Minibinder design against an HTH arsR-type domain-containing protein

A loop tryptophan, set between a glutamine and an arginine, marked the site on this target, an HTH arsR-type domain-containing protein. Near it lay more arginines, a lysine, a glutamate and a small nonpolar patch. All structures were predicted, and the effect of each change on binding was judged by computation, with nothing measured.

Target sequence: MPANALDMTFKALADPTRRAILARLALGETSVQELAKPFAMSLPAVSQHLKVLETAGLVTRGRAAQWRPCRLEPKALKEATEWLDQYRQFWEQSFGKLDLYLKDIQAKETDT

Starting minibinder, 76 residues: SNAAAEAKLAKGVNKTLAKAEKKVESDDEENELYDMAEDYFYEYMDKVGDDEEAKKEAKEKMKEFVKKLKEILAKQ

The binder met the target mainly through helix 2, which turned acidic side chains toward target K51, R61, R63 and R68 and laid a tyrosine on the patch formed by target V32, L43 and P44. Helix 3 rested against target Q66. Each design was made from the running best, initially this starting sequence, and changes always refer to binder residues.

Design 1 was E38R+F41R+K70S. Binder E38 had formed salt bridges with target R61 and R68, F41 had rested on target W67, and K70 had no steady partner. The modelled interaction got weaker, and the binder could not be placed reliably. Repulsion between the added arginines and those of the target was a likely cause.

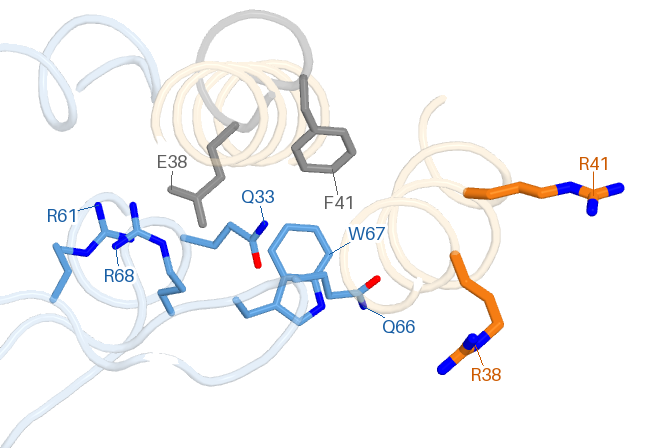
F41R and E38R overlaid on the earlier pose near target R61, W67 and R68, with old side chains gray, new ones orange and target residues blue. Only one of the repeated predictions is pictured each time, with dashes for its possible hydrogen bonds; the description keeps to bonds found in a majority of the models.

In design 2, N31Y+E38T, one change fell on an asparagine that grazed target R63 and R68, the other on the glutamate bridging target R61 and R68. The result was a weaker modelled interaction with no dependable pose. Threonine is short and neutral, so it probably gave up the salt bridges, although the bulky tyrosine may also have mattered.

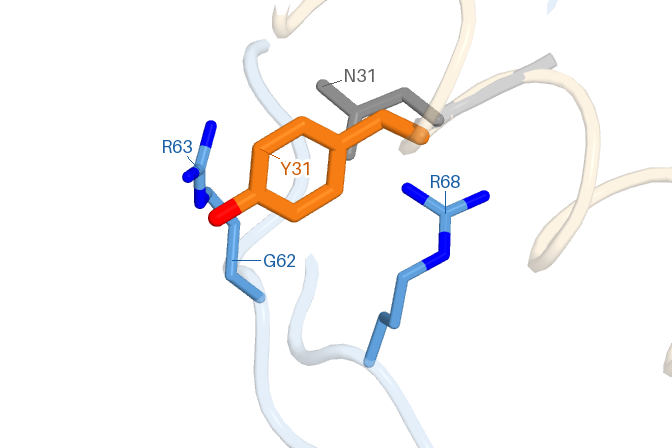
N31Y overlaid on the earlier pose beside target G62, R63 and R68.

Design 3 combined D27F+E38N+Y42Q. Binder D27 had paired with target R63 and E38 with target R61 and R68, while Y42 had covered target V32, L43, P44 and S47. The modelled interaction weakened, leaving the binder's position uncertain. Removing negative charge and an aromatic ring together plausibly undermined both the charged and the nonpolar parts of the interface.

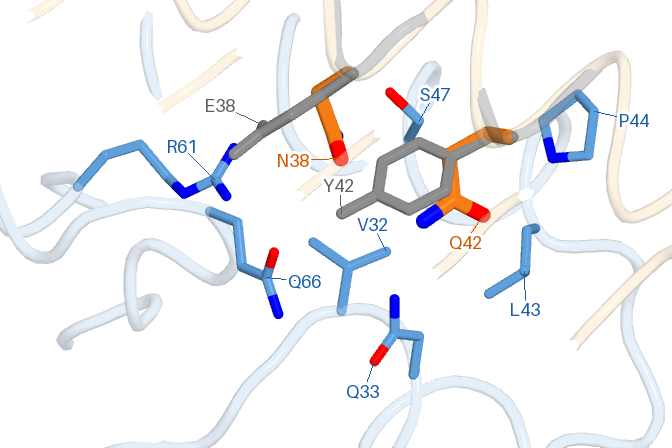
Y42Q and E38N superimposed on the earlier pose, with target V32, L43, P44, S47 and R61.

D27Y+Y42R+M45I made up design 4, replacing the partner of target R63, the tyrosine on the nonpolar patch and a methionine lying against target L43. The modelled interaction came out weaker, and no clear arrangement emerged. A charged arginine was probably a poor substitute for a ring on that patch, though its effect was not isolated.

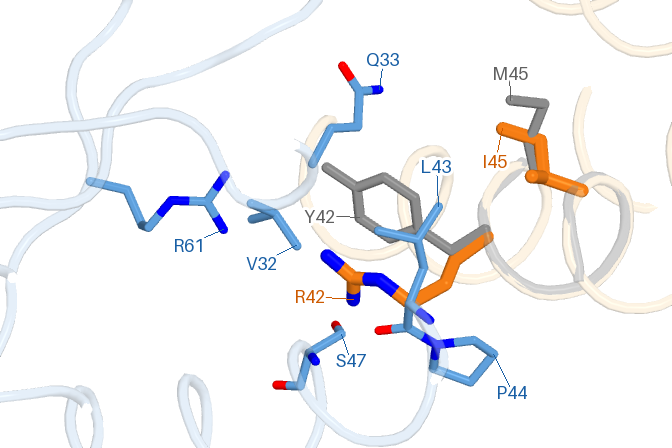
Y42R and M45I laid onto the earlier pose near target V32, L43, P44 and S47.

Design 5 introduced A37G+K59N+M62L. Binder A37 in helix 2 had no regular target contact, and K59 and M62 in helix 3 only brushed target Q66. The modelled interaction got much stronger, and this became the running best. N59 now hydrogen-bonded to target Q33, which L62 touched lightly, while binder F41 left target W67. Asparagine and glutamine amides pair well, so the new bond may have helped, but altered packing between the binder's helices could also have contributed.

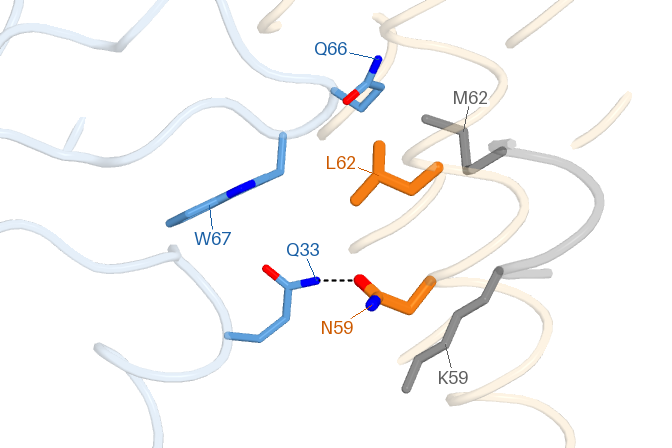
K59N and M62L with target Q33, Q66 and W67.

Design 6, A3P+L17M+E38D, altered two helix 1 residues without steady target contacts and shortened the glutamate facing target R61 and R68. The modelled interaction lost strength. D38 kept the salt bridges and the other two positions stayed out of contact, so the contacts did not explain the loss. Proline may have disturbed helix 1, or the shorter acid may have paired less comfortably.

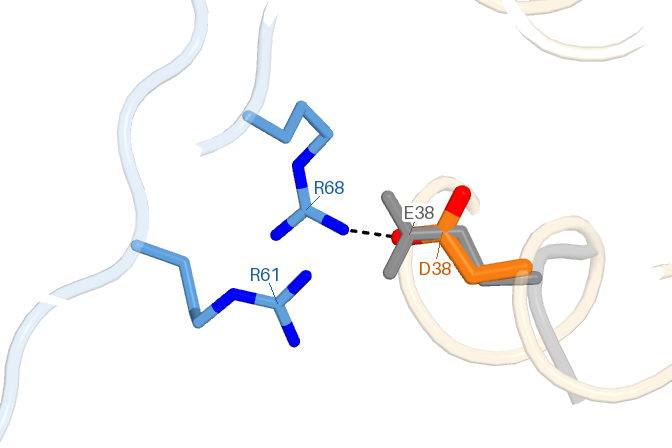
E38D beside target R61 and R68.

For design 7 the changes were D39E+Y42F. Binder D39 had a hydrogen bond to target S47 and a salt bridge to target K51, and Y42 lay against target V32, Q33, L43 and S47. Together they weakened the modelled interaction. E39 kept the salt bridge but lost the hydrogen bond, F42 stayed on the patch while trading target Q33 for P44, and binder D35 parted from target R61. Either aspartate's shorter reach or tyrosine's hydroxyl, or both, seemed to matter.

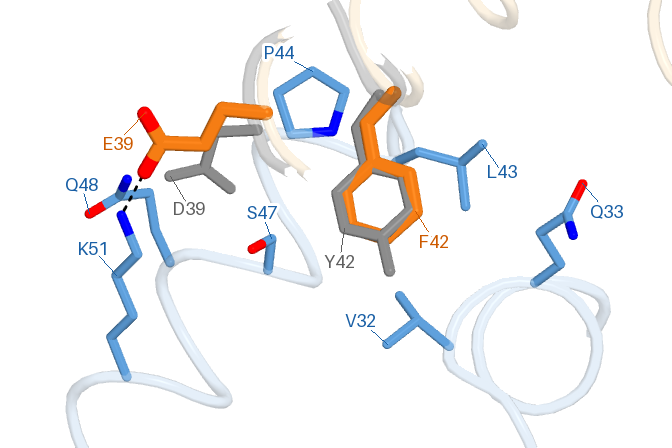
Y42F and D39E with target V32, Q33, L43, P44, S47 and K51.

Design 8 carried E29D+N31I+D46E. Binder E29 had no lasting contact, N31 hydrogen-bonded to target R63, and D46 sat against target P44. The modelled interaction became far weaker, without a trustworthy pose. Isoleucine's side chain cannot hydrogen-bond, and a longer acid might have fitted poorly by the proline, but the cause remained unclear.

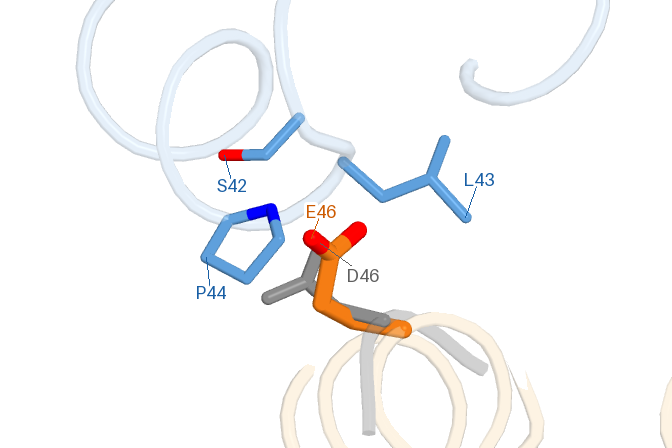
D46E next to target S42, L43 and P44.

In design 9, D35G+Y42L+E43R, binder D35 had touched target K51 and bridged to target R61 and R68, despite lying near the like-charged target E54. Y42 had occupied the patch, and E43 had rested on target P44. A large weakening of the modelled interaction followed, and the binder found no settled position. Lost negative charge, a missing ring and a helix loosened by glycine were all plausible contributors.

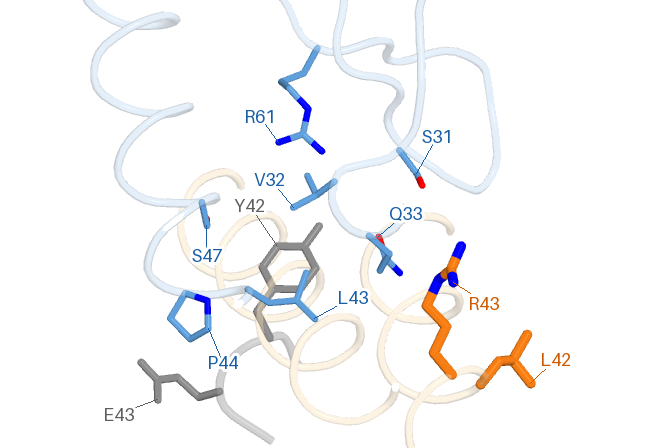
Y42L and E43R overlaid on the earlier pose near target V32, L43, P44 and S47.

Design 10 was D35E+M45I+D46Y, changing the aspartate by target R61 and R68, the methionine on target L43 and the aspartate on target P44. The modelled interaction got much weaker, and no pose was reliable enough to read contacts from. Position 35 kept its charge, so side-chain length and shape, or the charge lost at 46, may have been responsible.

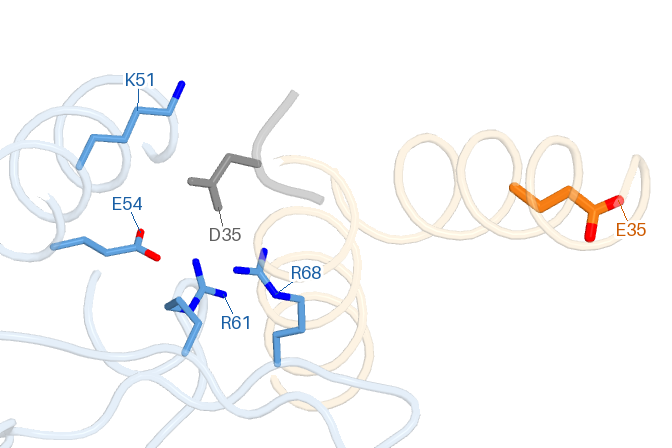
D35E superimposed on the earlier pose among target K51, E54, R61 and R68.

Design 11 paired T16V+K70R. Binder T16 in helix 1 had no steady partner, and K70 in helix 3 just reached target R63 and A64. The modelled interaction strengthened, and both changes passed into the running best. R70 hydrogen-bonded to the backbone of target A64, although it lay near the positive target R63, and binder N31 lost its bond to that arginine. The guanidinium group probably suited the exposed loop backbone. V16 remained out of contact but could have helped from within the fold.

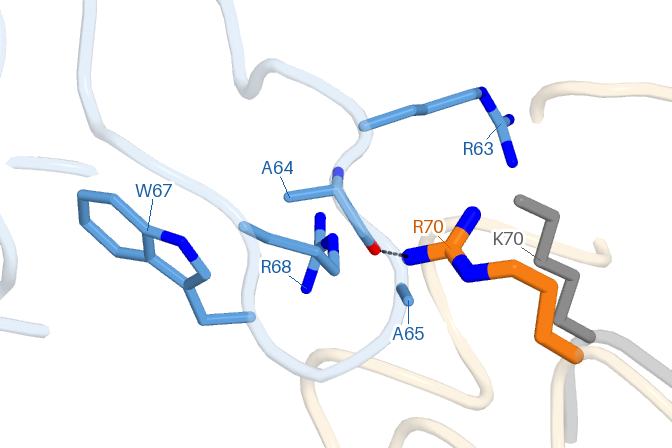
K70R beside target R63, A64, A65, W67 and R68.

D27E+N31K+L73I formed design 12. In the running best, D27 and L73 had no regular target contact, and N31 skimmed target E54 and R68. The modelled interaction was weaker. K31 formed a salt bridge with target E54, while E27 and I73 stayed clear. Elsewhere, binder F41 and Y42 met target W67 and Y42 bonded to target R61, but binder Y34, D35 and M45 lost contacts with target R68, R61 and L43, respectively. This rearrangement may have cost more than the new contacts supplied.

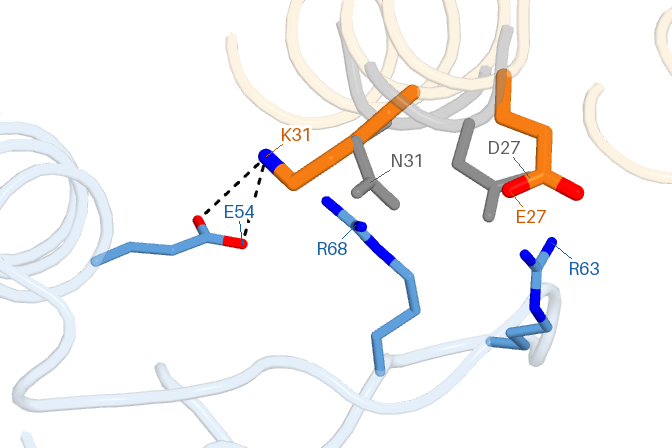
N31K and D27E with target E54, R63 and R68.

Design 13, D39N+R70D, neutralized the partner of target S47 and K51 and reversed the charge of the residue bonded to target A64. The modelled interaction weakened sharply, and the binder's placement became uncertain. Asparagine cannot form a salt bridge and aspartate cannot donate a hydrogen bond as arginine does, so both helices probably lost a hold.

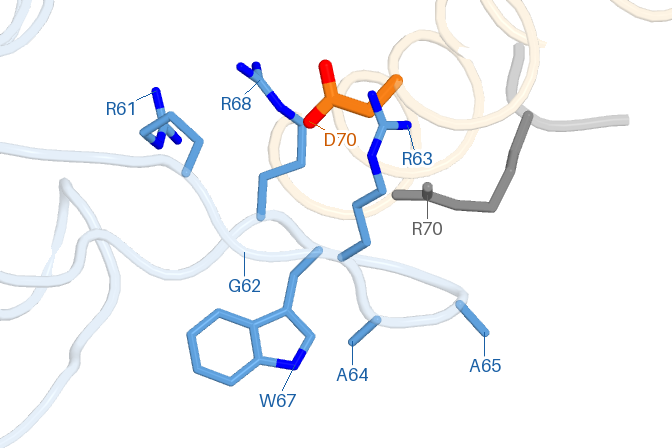
R70D laid onto the earlier pose near target R61, R63, A64 and R68.

Design 14 brought D35H+D46T+K63T. Binder D35 had paired with target R61 and R68, D46 had touched target P44, and K63 had leaned on target Q66. This gave a much weaker modelled interaction. H35 lay against target K51 and hydrogen-bonded to target E54, T46 made only glancing contacts, and T63 still met target Q66. Binder V66 came away from target W67. Losing the salt bridges at 35 was a likely cause, since a mostly neutral histidine offers arginines little attraction.

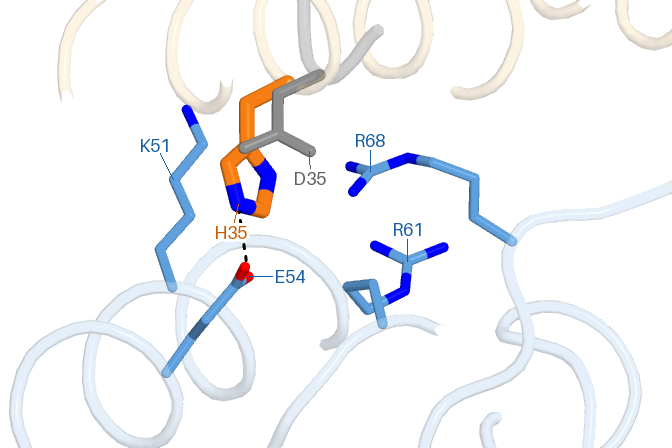
D35H among target K51, E54, R61 and R68.

In design 15, D46T+N59Q+V66Y, the old residues had contacted target P44, target Q33, and target Q66 and W67, respectively. The modelled interaction was about unchanged, and design 11 remained the running best. T46 and Q59 only grazed the target, whereas Y66 extended its packing to target R68. Binder D27 and N31 gained hydrogen bonds to the target loop, but R70 lost its backbone bond and D35 its bridge to target R61. Gains and losses may have cancelled.

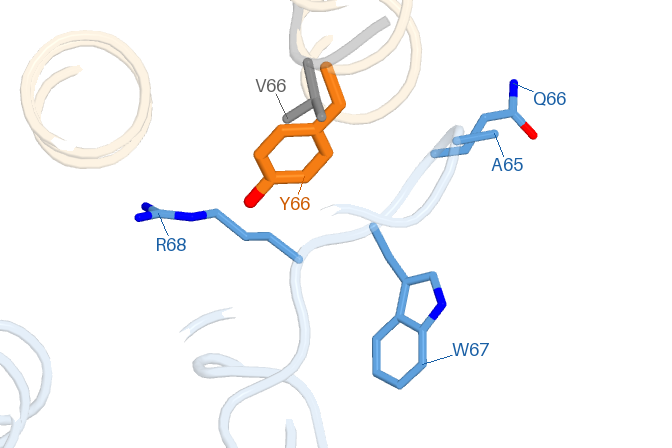
V66Y against target A65, Q66, W67 and R68.

Design 16 combined D39N+K63M+R70K, at positions that had engaged target S47 and K51, target Q66, and the backbone of target A64. The modelled interaction turned far weaker. N39 kept the hydrogen bond to target S47 but had no salt bridge, M63 stayed on target Q66, and K70 bonded to the backbone of target R63. New contacts formed elsewhere with target R63 and R68, while binder D35 left target R61. The missing charge at 39 was a plausible cause, alongside the loss of arginine at 70.

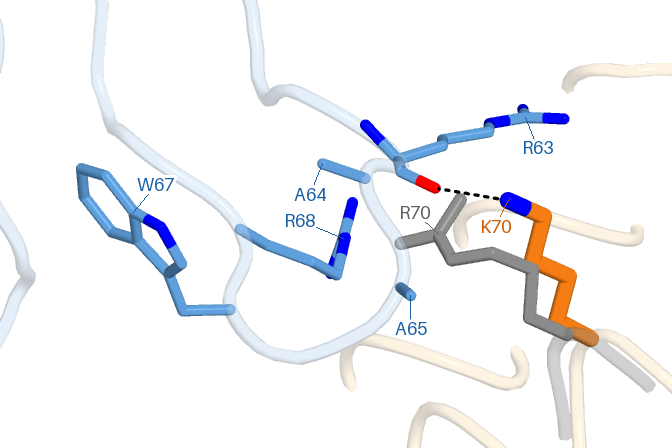
R70K beside target R63, A64, A65, W67 and R68.

Design 17 was D35E+D39Q+Y42M, replacing the partner of target R61 and R68, the partner of target S47 and K51, and the ring on target V32, L43 and S47. The modelled interaction weakened greatly, with no well-defined pose. A longer acid, a lost charge and a flexible chain in place of a ring probably disrupted successive turns of helix 2.

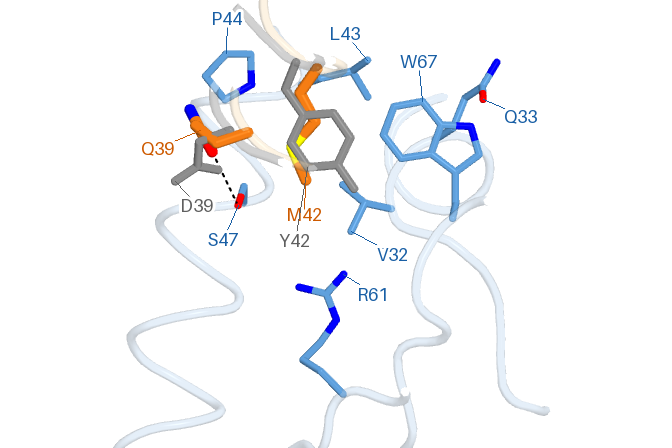
Y42M and D39Q overlaid on the earlier pose near target V32, L43, P44 and S47.

For design 18 the changes were N31I+E43M+V66I. Binder N31 had lightly touched target E54 and R68, E43 had brushed target P44, and V66 had nestled against target Q66 and W67. The modelled interaction got weaker. I31 and M43 remained marginal, and I66 kept the same partners. Binder Y34 and E38 gained packing on the target loop, and D35 lost its bridge to target R61. The contacts gave no clear explanation, though the added nonpolar surface may have found little to bury against.

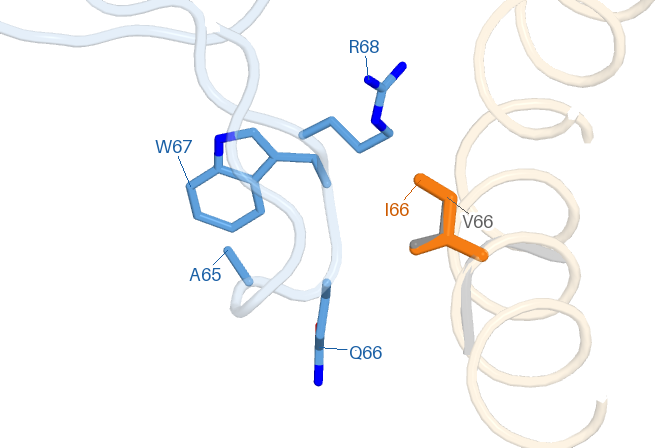
V66I against target A65, Q66, W67 and R68.

Design 19 carried K23G+D27E+N31K. Neither K23, in a binder loop, nor D27 had a steady target contact, and N31 just reached target E54 and R68. The modelled interaction got stronger, making this the running best. K31 lay against target E54 and formed a salt bridge with it, G23 and E27 stayed out of contact, and binder D35 lost its bridge to target R61. Design 12 had shared D27E+N31K, so the difference lay in adding K23G, keeping L73, or both. A more flexible loop may have let the lysine reach its partner without unsettling helix 2.

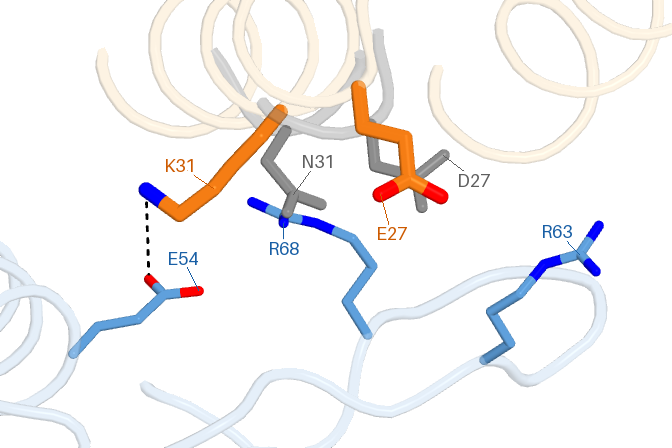
N31K and D27E near target E54, R63 and R68.

The best design overall was design 19, which differed from the start by T16V+K23G+D27E+N31K+A37G+K59N+M62L+K70R. Its modelled interaction was much stronger than that of the starting binder, and its interface was predicted with confidence.

Final sequence: SNAAAEAKLAKGVNKVLAKAEKGVESEDEEKELYDMGEDYFYEYMDKVGDDEEAKKEANEKLKEFVKKLREILAKQ

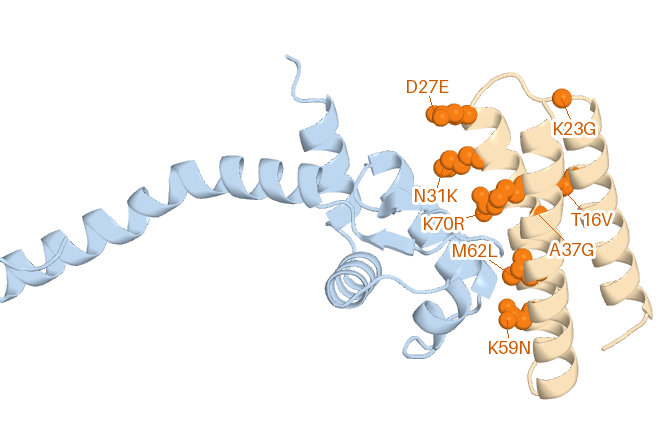
The whole final complex, with the target pale blue, the binder pale orange and side chains that differ from the start as orange spheres.

The predictions favored an acidic face on binder helix 2: aspartate at 35 for target R68, glutamate at 38 for target R61 and R68, and aspartate at 39 for target S47 and K51. Beside these they favored tyrosine at 42 on target V32, L43 and P44, supported by binder M45 on target L43, D46 on target S42 and P44, and Y34 on target R68. Lysine at 31 complemented target E54, although the outcome depended on the accompanying changes. On helix 3, the preferred arrangement had asparagine at 59 for target Q33, arginine at 70 for the backbone of target A64, and binder K63, V66 and K67 around target Q66, with the valine also meeting target W67.

The predictions argued against removing the charge at binder 35, 38 or 39, exchanging aspartate and glutamate there, or replacing Y42, even with phenylalanine. Every design that did so had a weaker modelled interaction, though none of those changes was tested alone. The predicted gains came with that core left intact, polar contacts added around its edge, and changes outside the interface whose share remained unresolved.